Biochemist: The target is the SpoIIAA-like protein from Flexibacter flexilis DSM 6793: MSQFKVSYDQEHFFIRAETVGFLSHEMYAEGWAQVVQLFEKHPACHRLLIVVIDGKIIPTENQHVFVDDFLPKIQTVMHGRTLKYARVIHGDLFNKISTQNLYKQIQDRLPNVTLKDFDAEENAIEWLDQL

The starting nanobody, numbered sequentially rather than by an antibody scheme, is: QVKLEESGGGLVQAGGSLRLSCAASGSAFGIAENGWFRQAPGKEREFVADIIVPFDIIYYADSVKGRFTIYRDNYKNTVYLQMNSLKPEDTAVYYCNAYDKSSDESYWGQGTQVTVSS

Structure prediction before any mutation:
Amino acid sequence: MSQFKVSYDQEHFFIRAETVGFLSHEMYAEGWAQVVQLFEKHPACHRLLIVVIDGKIIPTENQHVFVDDFLPKIQTVMHGRTLKYARVIHGDLFNKISTQNLYKQIQDRLPNVTLKDFDAEENAIEWLDQL
Amino acid sequence: QVKLEESGGGLVQAGGSLRLSCAASGSAFGIAENGWFRQAPGKEREFVADIIVPFDIIYYADSVKGRFTIYRDNYKNTVYLQMNSLKPEDTAVYYCNAYDKSSDESYWGQGTQVTVSS
């Protein structure tokens, strides 16, 4: 079952997005739009947790949505703050290689971002809690 | 609905102090987050400080740390920004923001002008 779920964690004050399986272009775009809407609702929030479950290779079209559409919108809603971007990935070599390339593109377009991958959600939340 | 009213802005010489206030009225029963943001002429709005209730978890922009203090009076439903050691680069319109948990909505004030002369 494919899913892109977005919520705001009121205990630790971050936006959480959970993705399951392969995401169509429309589901991917709608999911990131919801992430932007939550940042707009919480303008002081600068923390994002992505949990990837049964992840697949991200199609080029979806990579373009993320880099060209999403990242500029995120820069605006950060209000000059550095985005803390945590991602929980369960051990896929292909995803690891794809992630390194994506991180370079993010850093080229959004220099005020701090990115880190984790094996466990508890460790990601602990890192997001650091100032 | 929640309404926010900022006050306390004005003209001050460099090195001086001002205290901004943001009073929440209306159905403001569940305010969980308050923030101060500012927008200088020709620039985008930027984050200054926020406070998250009930434990008063506070964050500051690096440019204001040690000079500005955010705090909240829960009985008055008002958030304050004490601004000390003001610099000309602090000149901006300052905006209050509040997130209300009960309505699940965020609200902005109309802004108050702070002008720091050299």

How does it sit?

Structural biologist: Its CDR3 and framework cover the target's Lys41 to Ala44, with Asp104 forming a salt bridge to Lys41. CDR2 reaches target Phe13, Arg47 and Leu131, and Glu33 in CDR1 hydrogen-bonds to target Tyr8 and His42. All structures and outcomes here are computed, not measured, with each design judged at its predicted interface.

Biochemist: What does D50S+S106N do?

Structural biologist: It is predicted to bind better and becomes the current lead. Ser50 keeps the aspartate's contact with target Ala44, without the charge. Asn106 shifts a hydrogen bond from the target backbone at Lys41 to Glu40 and adds contact with Pro43. Either replacement could be responsible.

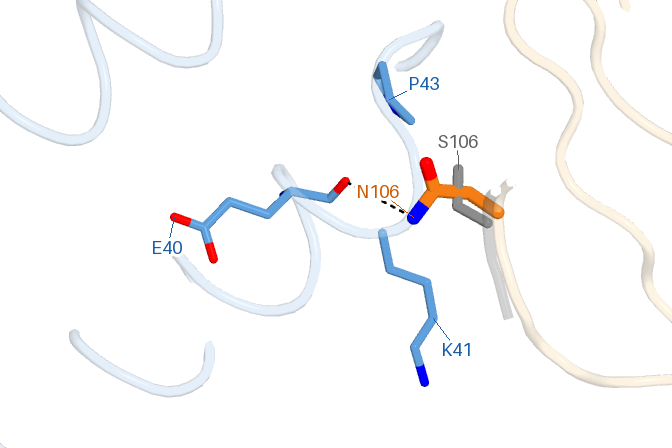
S106N beside target Glu40, Lys41 and Pro43, with the old side chain gray, the new one orange and target residues blue. Throughout, dashed lines are the polar contacts of just the one model drawn; some don't hold up in repeat predictions, and the text doesn't count them.

Biochemist: And F55K+K101R+N106S on top of that?

Structural biologist: This mutant is predicted to be beneficial and takes over as the current lead. Arg101 hydrogen-bonds to target Gln10, which the lysine was only resting against. Lys55 grazes target Glu11, where phenylalanine had no lasting contact, and the restored Ser106 bonds to the target's Lys41 backbone again. Their shares can't be separated.

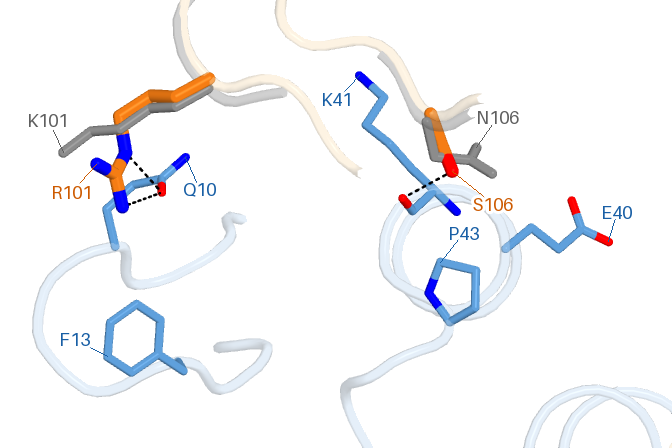
N106S and K101R near target Gln10, Lys41 and Pro43.

Biochemist: What about N97G+Y99Q?

Structural biologist: The prediction is far worse binding, with no reliable placement on the target. In the lead, Asn97 lies against target Pro43, and Tyr99 against Lys41 and His42. Removing one side chain and the other's ring probably hollows out this patch.

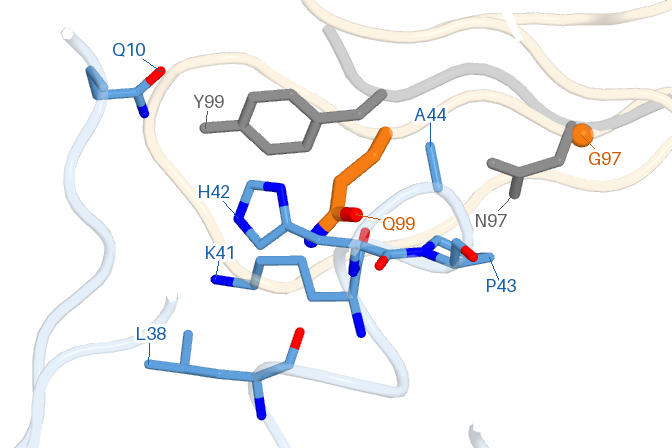
Y99Q and N97G overlaid on the lead's pose, near target Lys41, His42 and Pro43.

Biochemist: How does Y59G+S106P fare?

Structural biologist: It is predicted to be neutral, so the lead stays. Gly59 gives up the tyrosine's packing with target His46 and Leu131 and its hydrogen bond to Arg47. Pro106 still touches target Lys41 but lacks serine's bond. Those contacts seem dispensable, though a new bond from Lys55 to the target's Glu11 backbone may compensate.

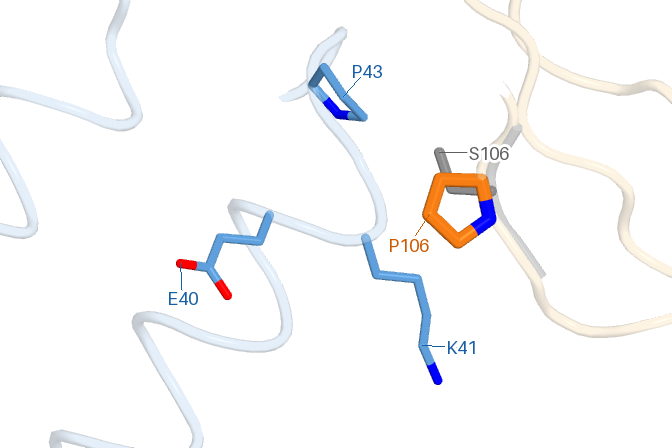
S106P beside target Glu40, Lys41 and Pro43.

Biochemist: What happens with R101M+D104Y?

Structural biologist: Predicted binding is worse. Met101 loses the hydrogen bond to target Gln10. Tyr104 keeps the backbone bond to target Lys41 but, being uncharged, cannot form the salt bridge. Either loss could matter.

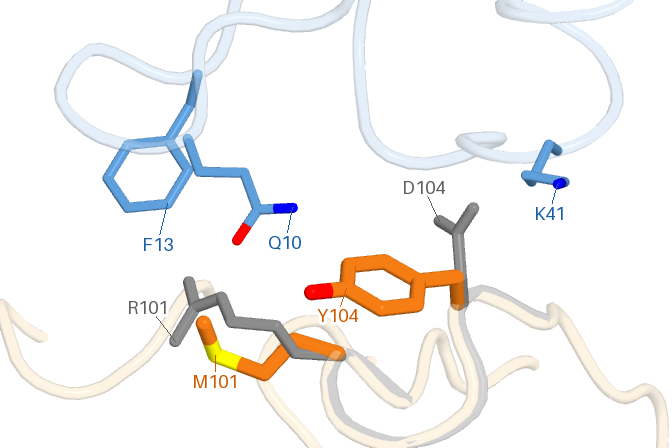
D104Y and R101M near target Gln10 and Lys41.

Biochemist: And S50N+S106P?

Structural biologist: That pair is predicted to be strongly deleterious. Asn50 still touches target Ala44 and Pro106 again lacks serine's bond, while the binder's Arg45 loses its backbone bond to target His79 and Ile57 leaves target Phe13. Since Pro106 was tolerated alongside Gly59, suspicion falls on Asn50, perhaps a poorer fit than serine.

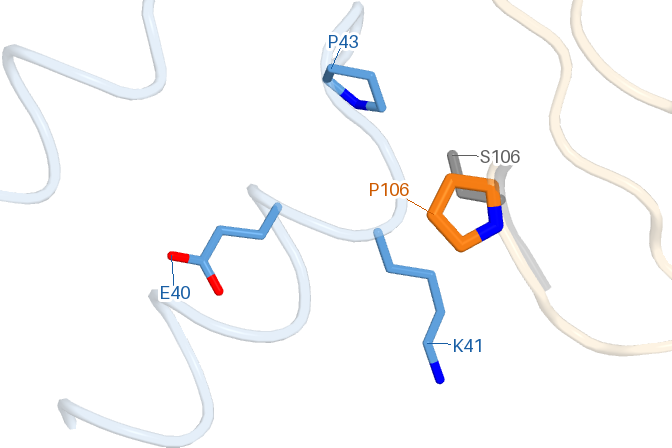
S106P with target Glu40, Lys41 and Pro43.

Biochemist: What does Y59F+S106T give?

Structural biologist: Predicted binding is essentially unchanged, and the lead stands. Phe59 keeps the packing with target His46 and Leu131 but has no hydroxyl for Arg47, again suggesting that bond is optional. Thr106 preserves serine's bond to target Lys41 and also touches Pro43.

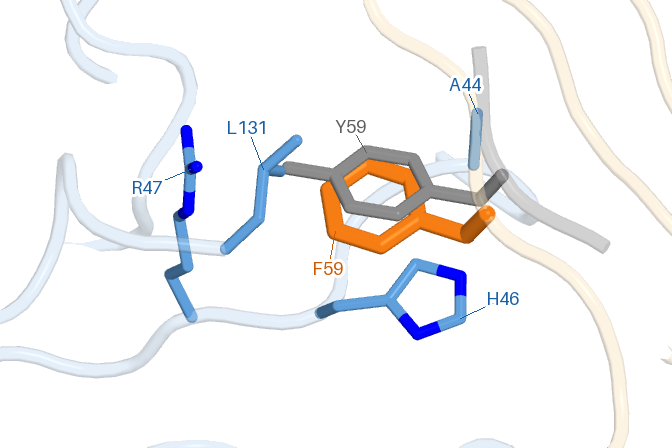
Y59F among target His46, Arg47 and Leu131.

Biochemist: How about S50F+K55Y+R101H?

Structural biologist: This one is predicted to bind far worse. Phe50 extends beyond target Ala44 to Phe13, while the binder's Ile57 and Tyr59 lose contacts, so the ring may crowd its neighbors. Tyr55 finds no steady partner, and His101 only skims target Gln10, without arginine's bond.

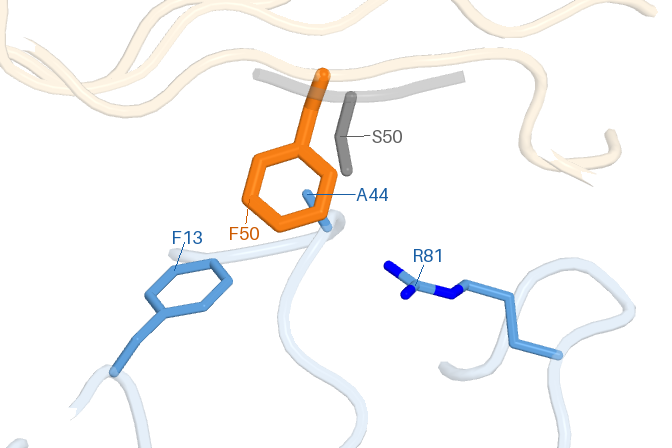
S50F near target Phe13, Ala44 and Arg81.

Biochemist: And E33G+Y59L+R101S?

Structural biologist: The combination is predicted to be deleterious. Gly33 forfeits the hydrogen bonds to target Tyr8 and His42, Ser101 loses the one to Gln10, and Leu59 retains only His46. Position 59 has tolerated even glycine, so the other two are likelier causes.

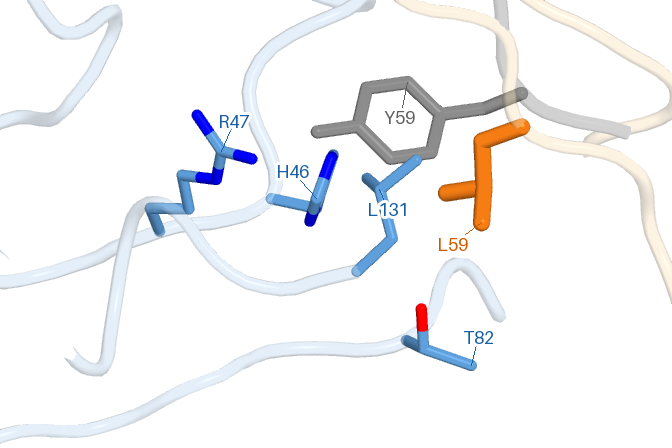
Y59L beside target His46, Arg47 and Leu131.

Biochemist: What about K55Y+R101T+D104W?

Structural biologist: Much worse binding is predicted. Tyr55 now meets target Phe13, but Thr101 loses Gln10, and Trp104 holds target Lys41 through its backbone alone. Added aromatic bulk apparently can't make up for the polar contacts.

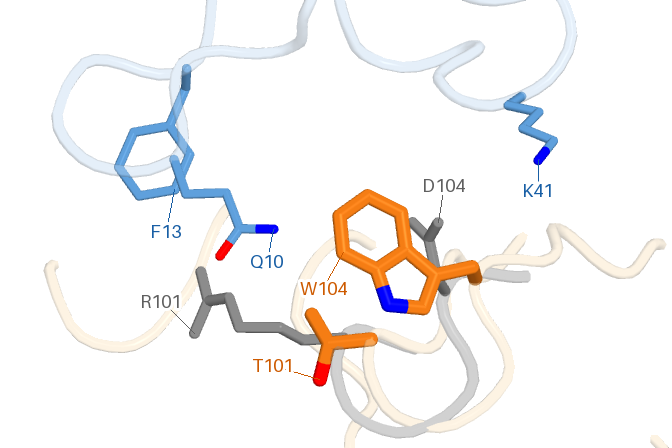
D104W and R101T near target Gln10 and Lys41.

Biochemist: What comes of E33R+S50G+D104N?

Structural biologist: It is predicted to be highly deleterious, and no convincing complex emerges. Arg33 reverses the charge facing target Tyr8 and His42, Gly50 removes the side chain touching Ala44, and Asn104 neutralizes the partner of Lys41. Any of these could contribute.

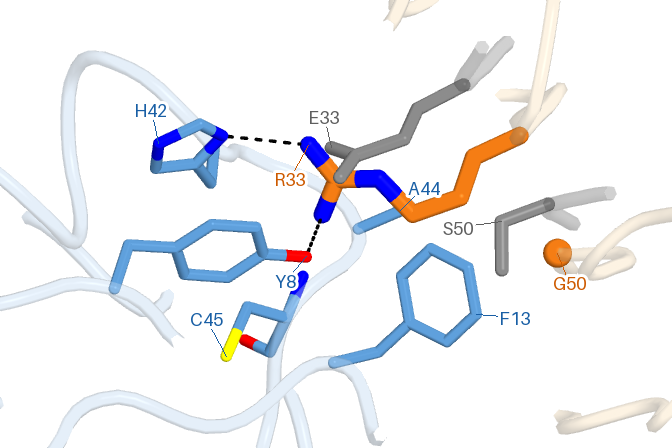
E33R and S50G near target Tyr8, His42 and Ala44.

Biochemist: And S50L+K55R+Y99N?

Structural biologist: The mutant is predicted to bind far worse, with its position left uncertain. Arg55 conserves the charge near target Glu11, but Leu50 adds bulk at Ala44, and Asn99 removes the ring lying on Lys41 and His42. The latter two look more disruptive.

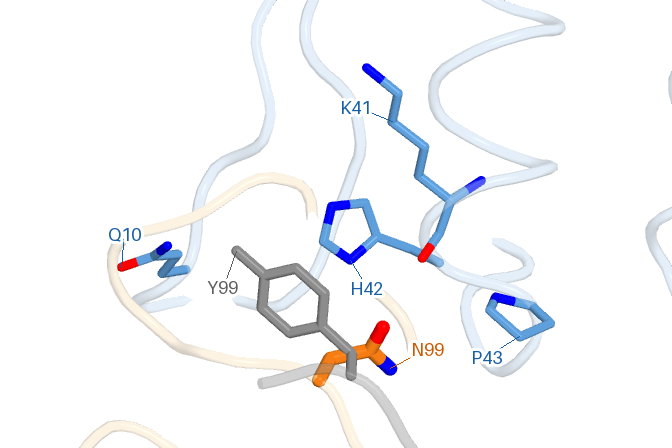
Y99N beside target Gln10, Lys41, His42 and Pro43.

Biochemist: How does I52P+Y59Q+D104I do?

Structural biologist: It is predicted to bind worse. Pro52 still touches target Phe13, and Gln59 trades tyrosine's contacts for a hydrogen bond to target Arg81. Ile104 loses the salt bridge, and Tyr99 slips off target Lys41 too, so a loosened hold on that lysine is a plausible cause.

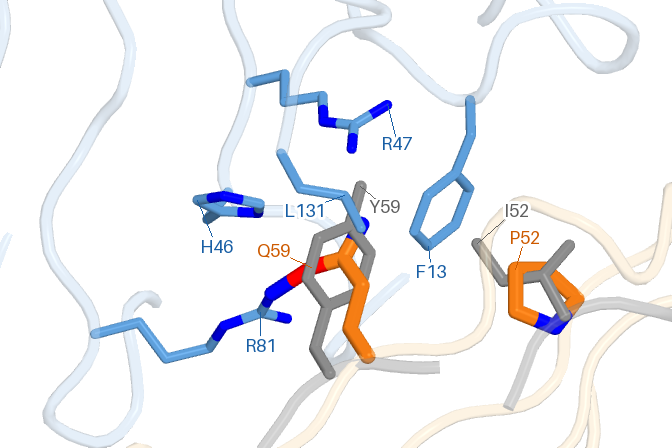
Y59Q and I52P near target Phe13, His46 and Arg81.

Biochemist: What about S50P+N97D?

Structural biologist: The predicted effect is deleterious. Both positions keep their partners, target Ala44 and Pro43, while Tyr59 exchanges its bond to target Arg47 for one to the Ala44 backbone. The contacts don't explain the drop, though a charge against Pro43 or a proline in the binder's strand could be costly.

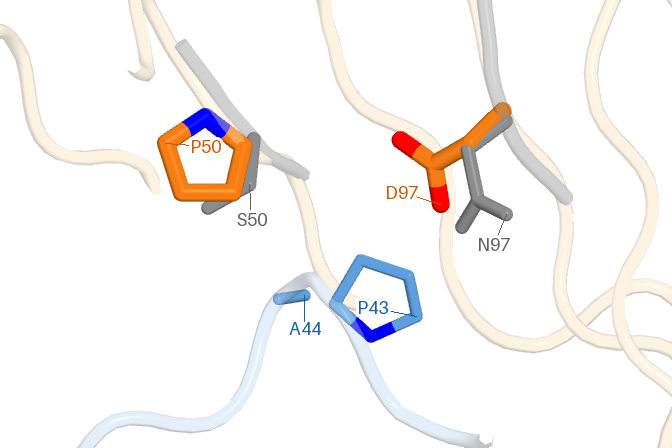
S50P and N97D beside target Pro43 and Ala44.

Biochemist: And E33D+S50D+Y99R?

Structural biologist: Binding is predicted to be far worse, with no trustworthy arrangement of the two proteins. Asp33 has less reach toward target Tyr8 and His42, and Arg99 puts a positive charge where a ring lay against target Lys41. The starting design docks with Asp50, so that replacement alone is an unlikely explanation.

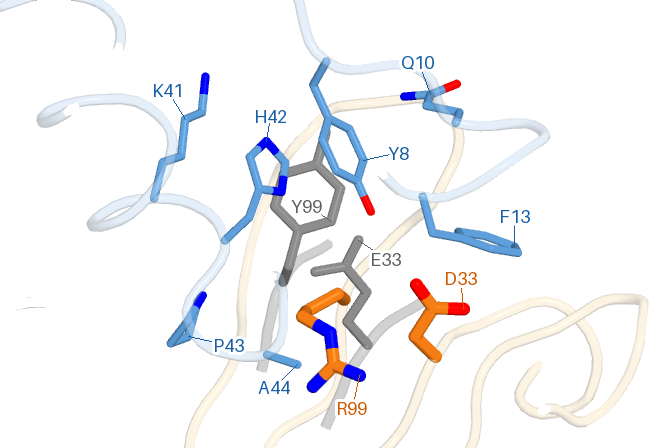
Y99R and E33D near target Tyr8, Lys41 and His42.

Biochemist: What does N97R+D104Y do?

Structural biologist: It is predicted to be severely deleterious and yields no dependable binding mode. Tyr104 removes the charge paired with target Lys41, but an earlier mutant carrying it still docked. That points toward Arg97, probably too large for asparagine's place against target Pro43.

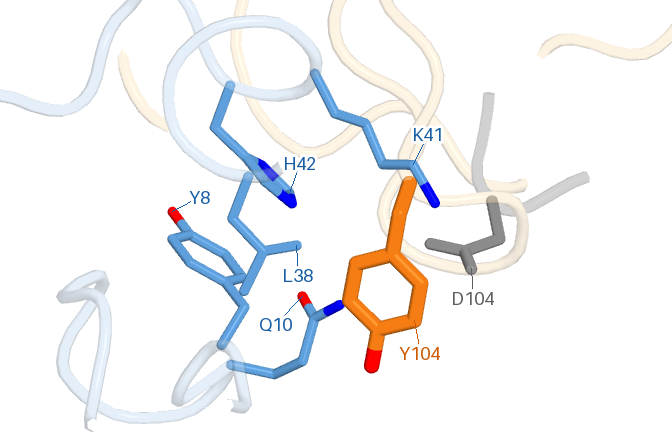
D104Y overlaid on the lead's pose, near target Gln10, Lys41 and His42.

Biochemist: How about V53I+I57W?

Structural biologist: This mutant is predicted to bind better and becomes the current lead. Ile57 touched only target Phe13, whereas the broad ring of Trp57 spans His12, Arg47, Asp129 and Leu131. The binder's Pro54 and Lys55 take up Phe13, and Lys55 bonds to the target's Glu11 backbone, though Tyr59 loses its bond to Arg47. Position 53 makes no steady contact either way, so tryptophan is the likelier contributor, although it isn't isolated.

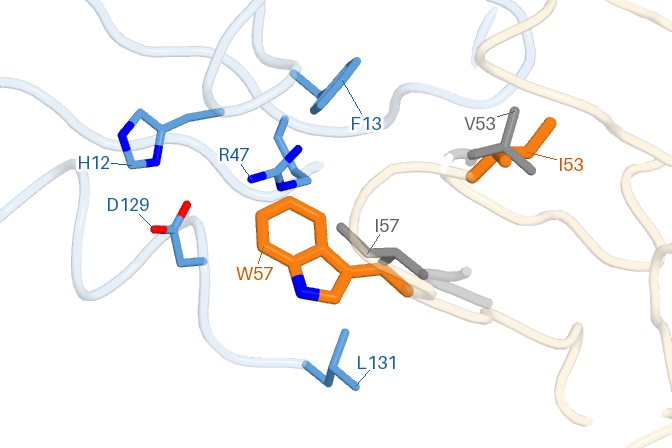
I57W and V53I near target His12, Phe13, Arg47, Asp129 and Leu131.

Biochemist: And I52R+W57E?

Structural biologist: The pair is predicted to bind worse. Glu57 loses all the tryptophan's contacts. Arg52 still touches target Phe13 but brings its charge close to target Arg47, likely causing repulsion. Glu33 also loses its bonds to target Tyr8 and His42.

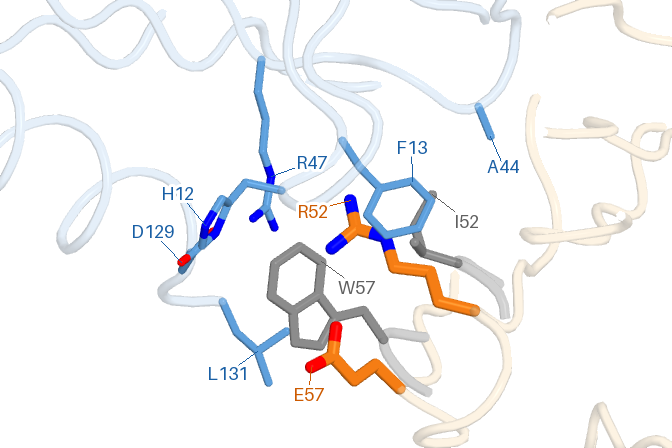
W57E and I52R near target Phe13, Arg47 and Asp129.

Biochemist: Which design comes out best overall?

Structural biologist: The one carrying D50S+V53I+F55K+I57W+K101R, which is predicted to bind far better than the start and has a confidently modelled interface: QVKLEESGGGLVQAGGSLRLSCAASGSAFGIAENGWFRQAPGKEREFVASIIIPKDWIYYADSVKGRFTIYRDNYKNTVYLQMNSLKPEDTAVYYCNAYDRSSDESYWGQGTQVTVSS

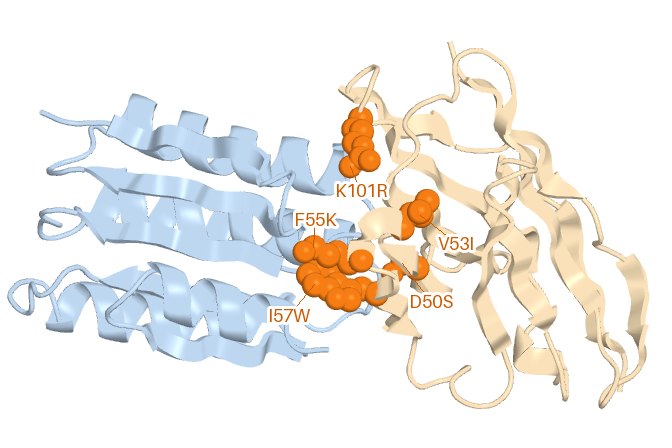
The final complex, with the target pale blue, the binder pale orange and side chains differing from the start as orange spheres.

Biochemist: So what does this target want from a binder?

Structural biologist: The predictions favor a close fit around target Lys41 to Ala44: an aromatic Tyr99, an acidic Asp104, a compact, neutral Asn97 and a small Ser50. They also favor Glu33 reaching target Tyr8 and His42, with framework Phe37, Arg45, Phe47 and Trp108 covering target Pro43 and His79. In CDR2, they favor nonpolar packing against target Phe13 and a large aromatic at 57. Lys55 and Arg101 arrived together in an improved mutant, though Arg101 shows no steady contact in the final model. Positions 59 and 106 appear more forgiving.

The things to avoid are bulk at 50 or 97, losing the ring at 99 or the charge at 104, and positive charge near target Arg47. Each is inferred from replacements made in combination.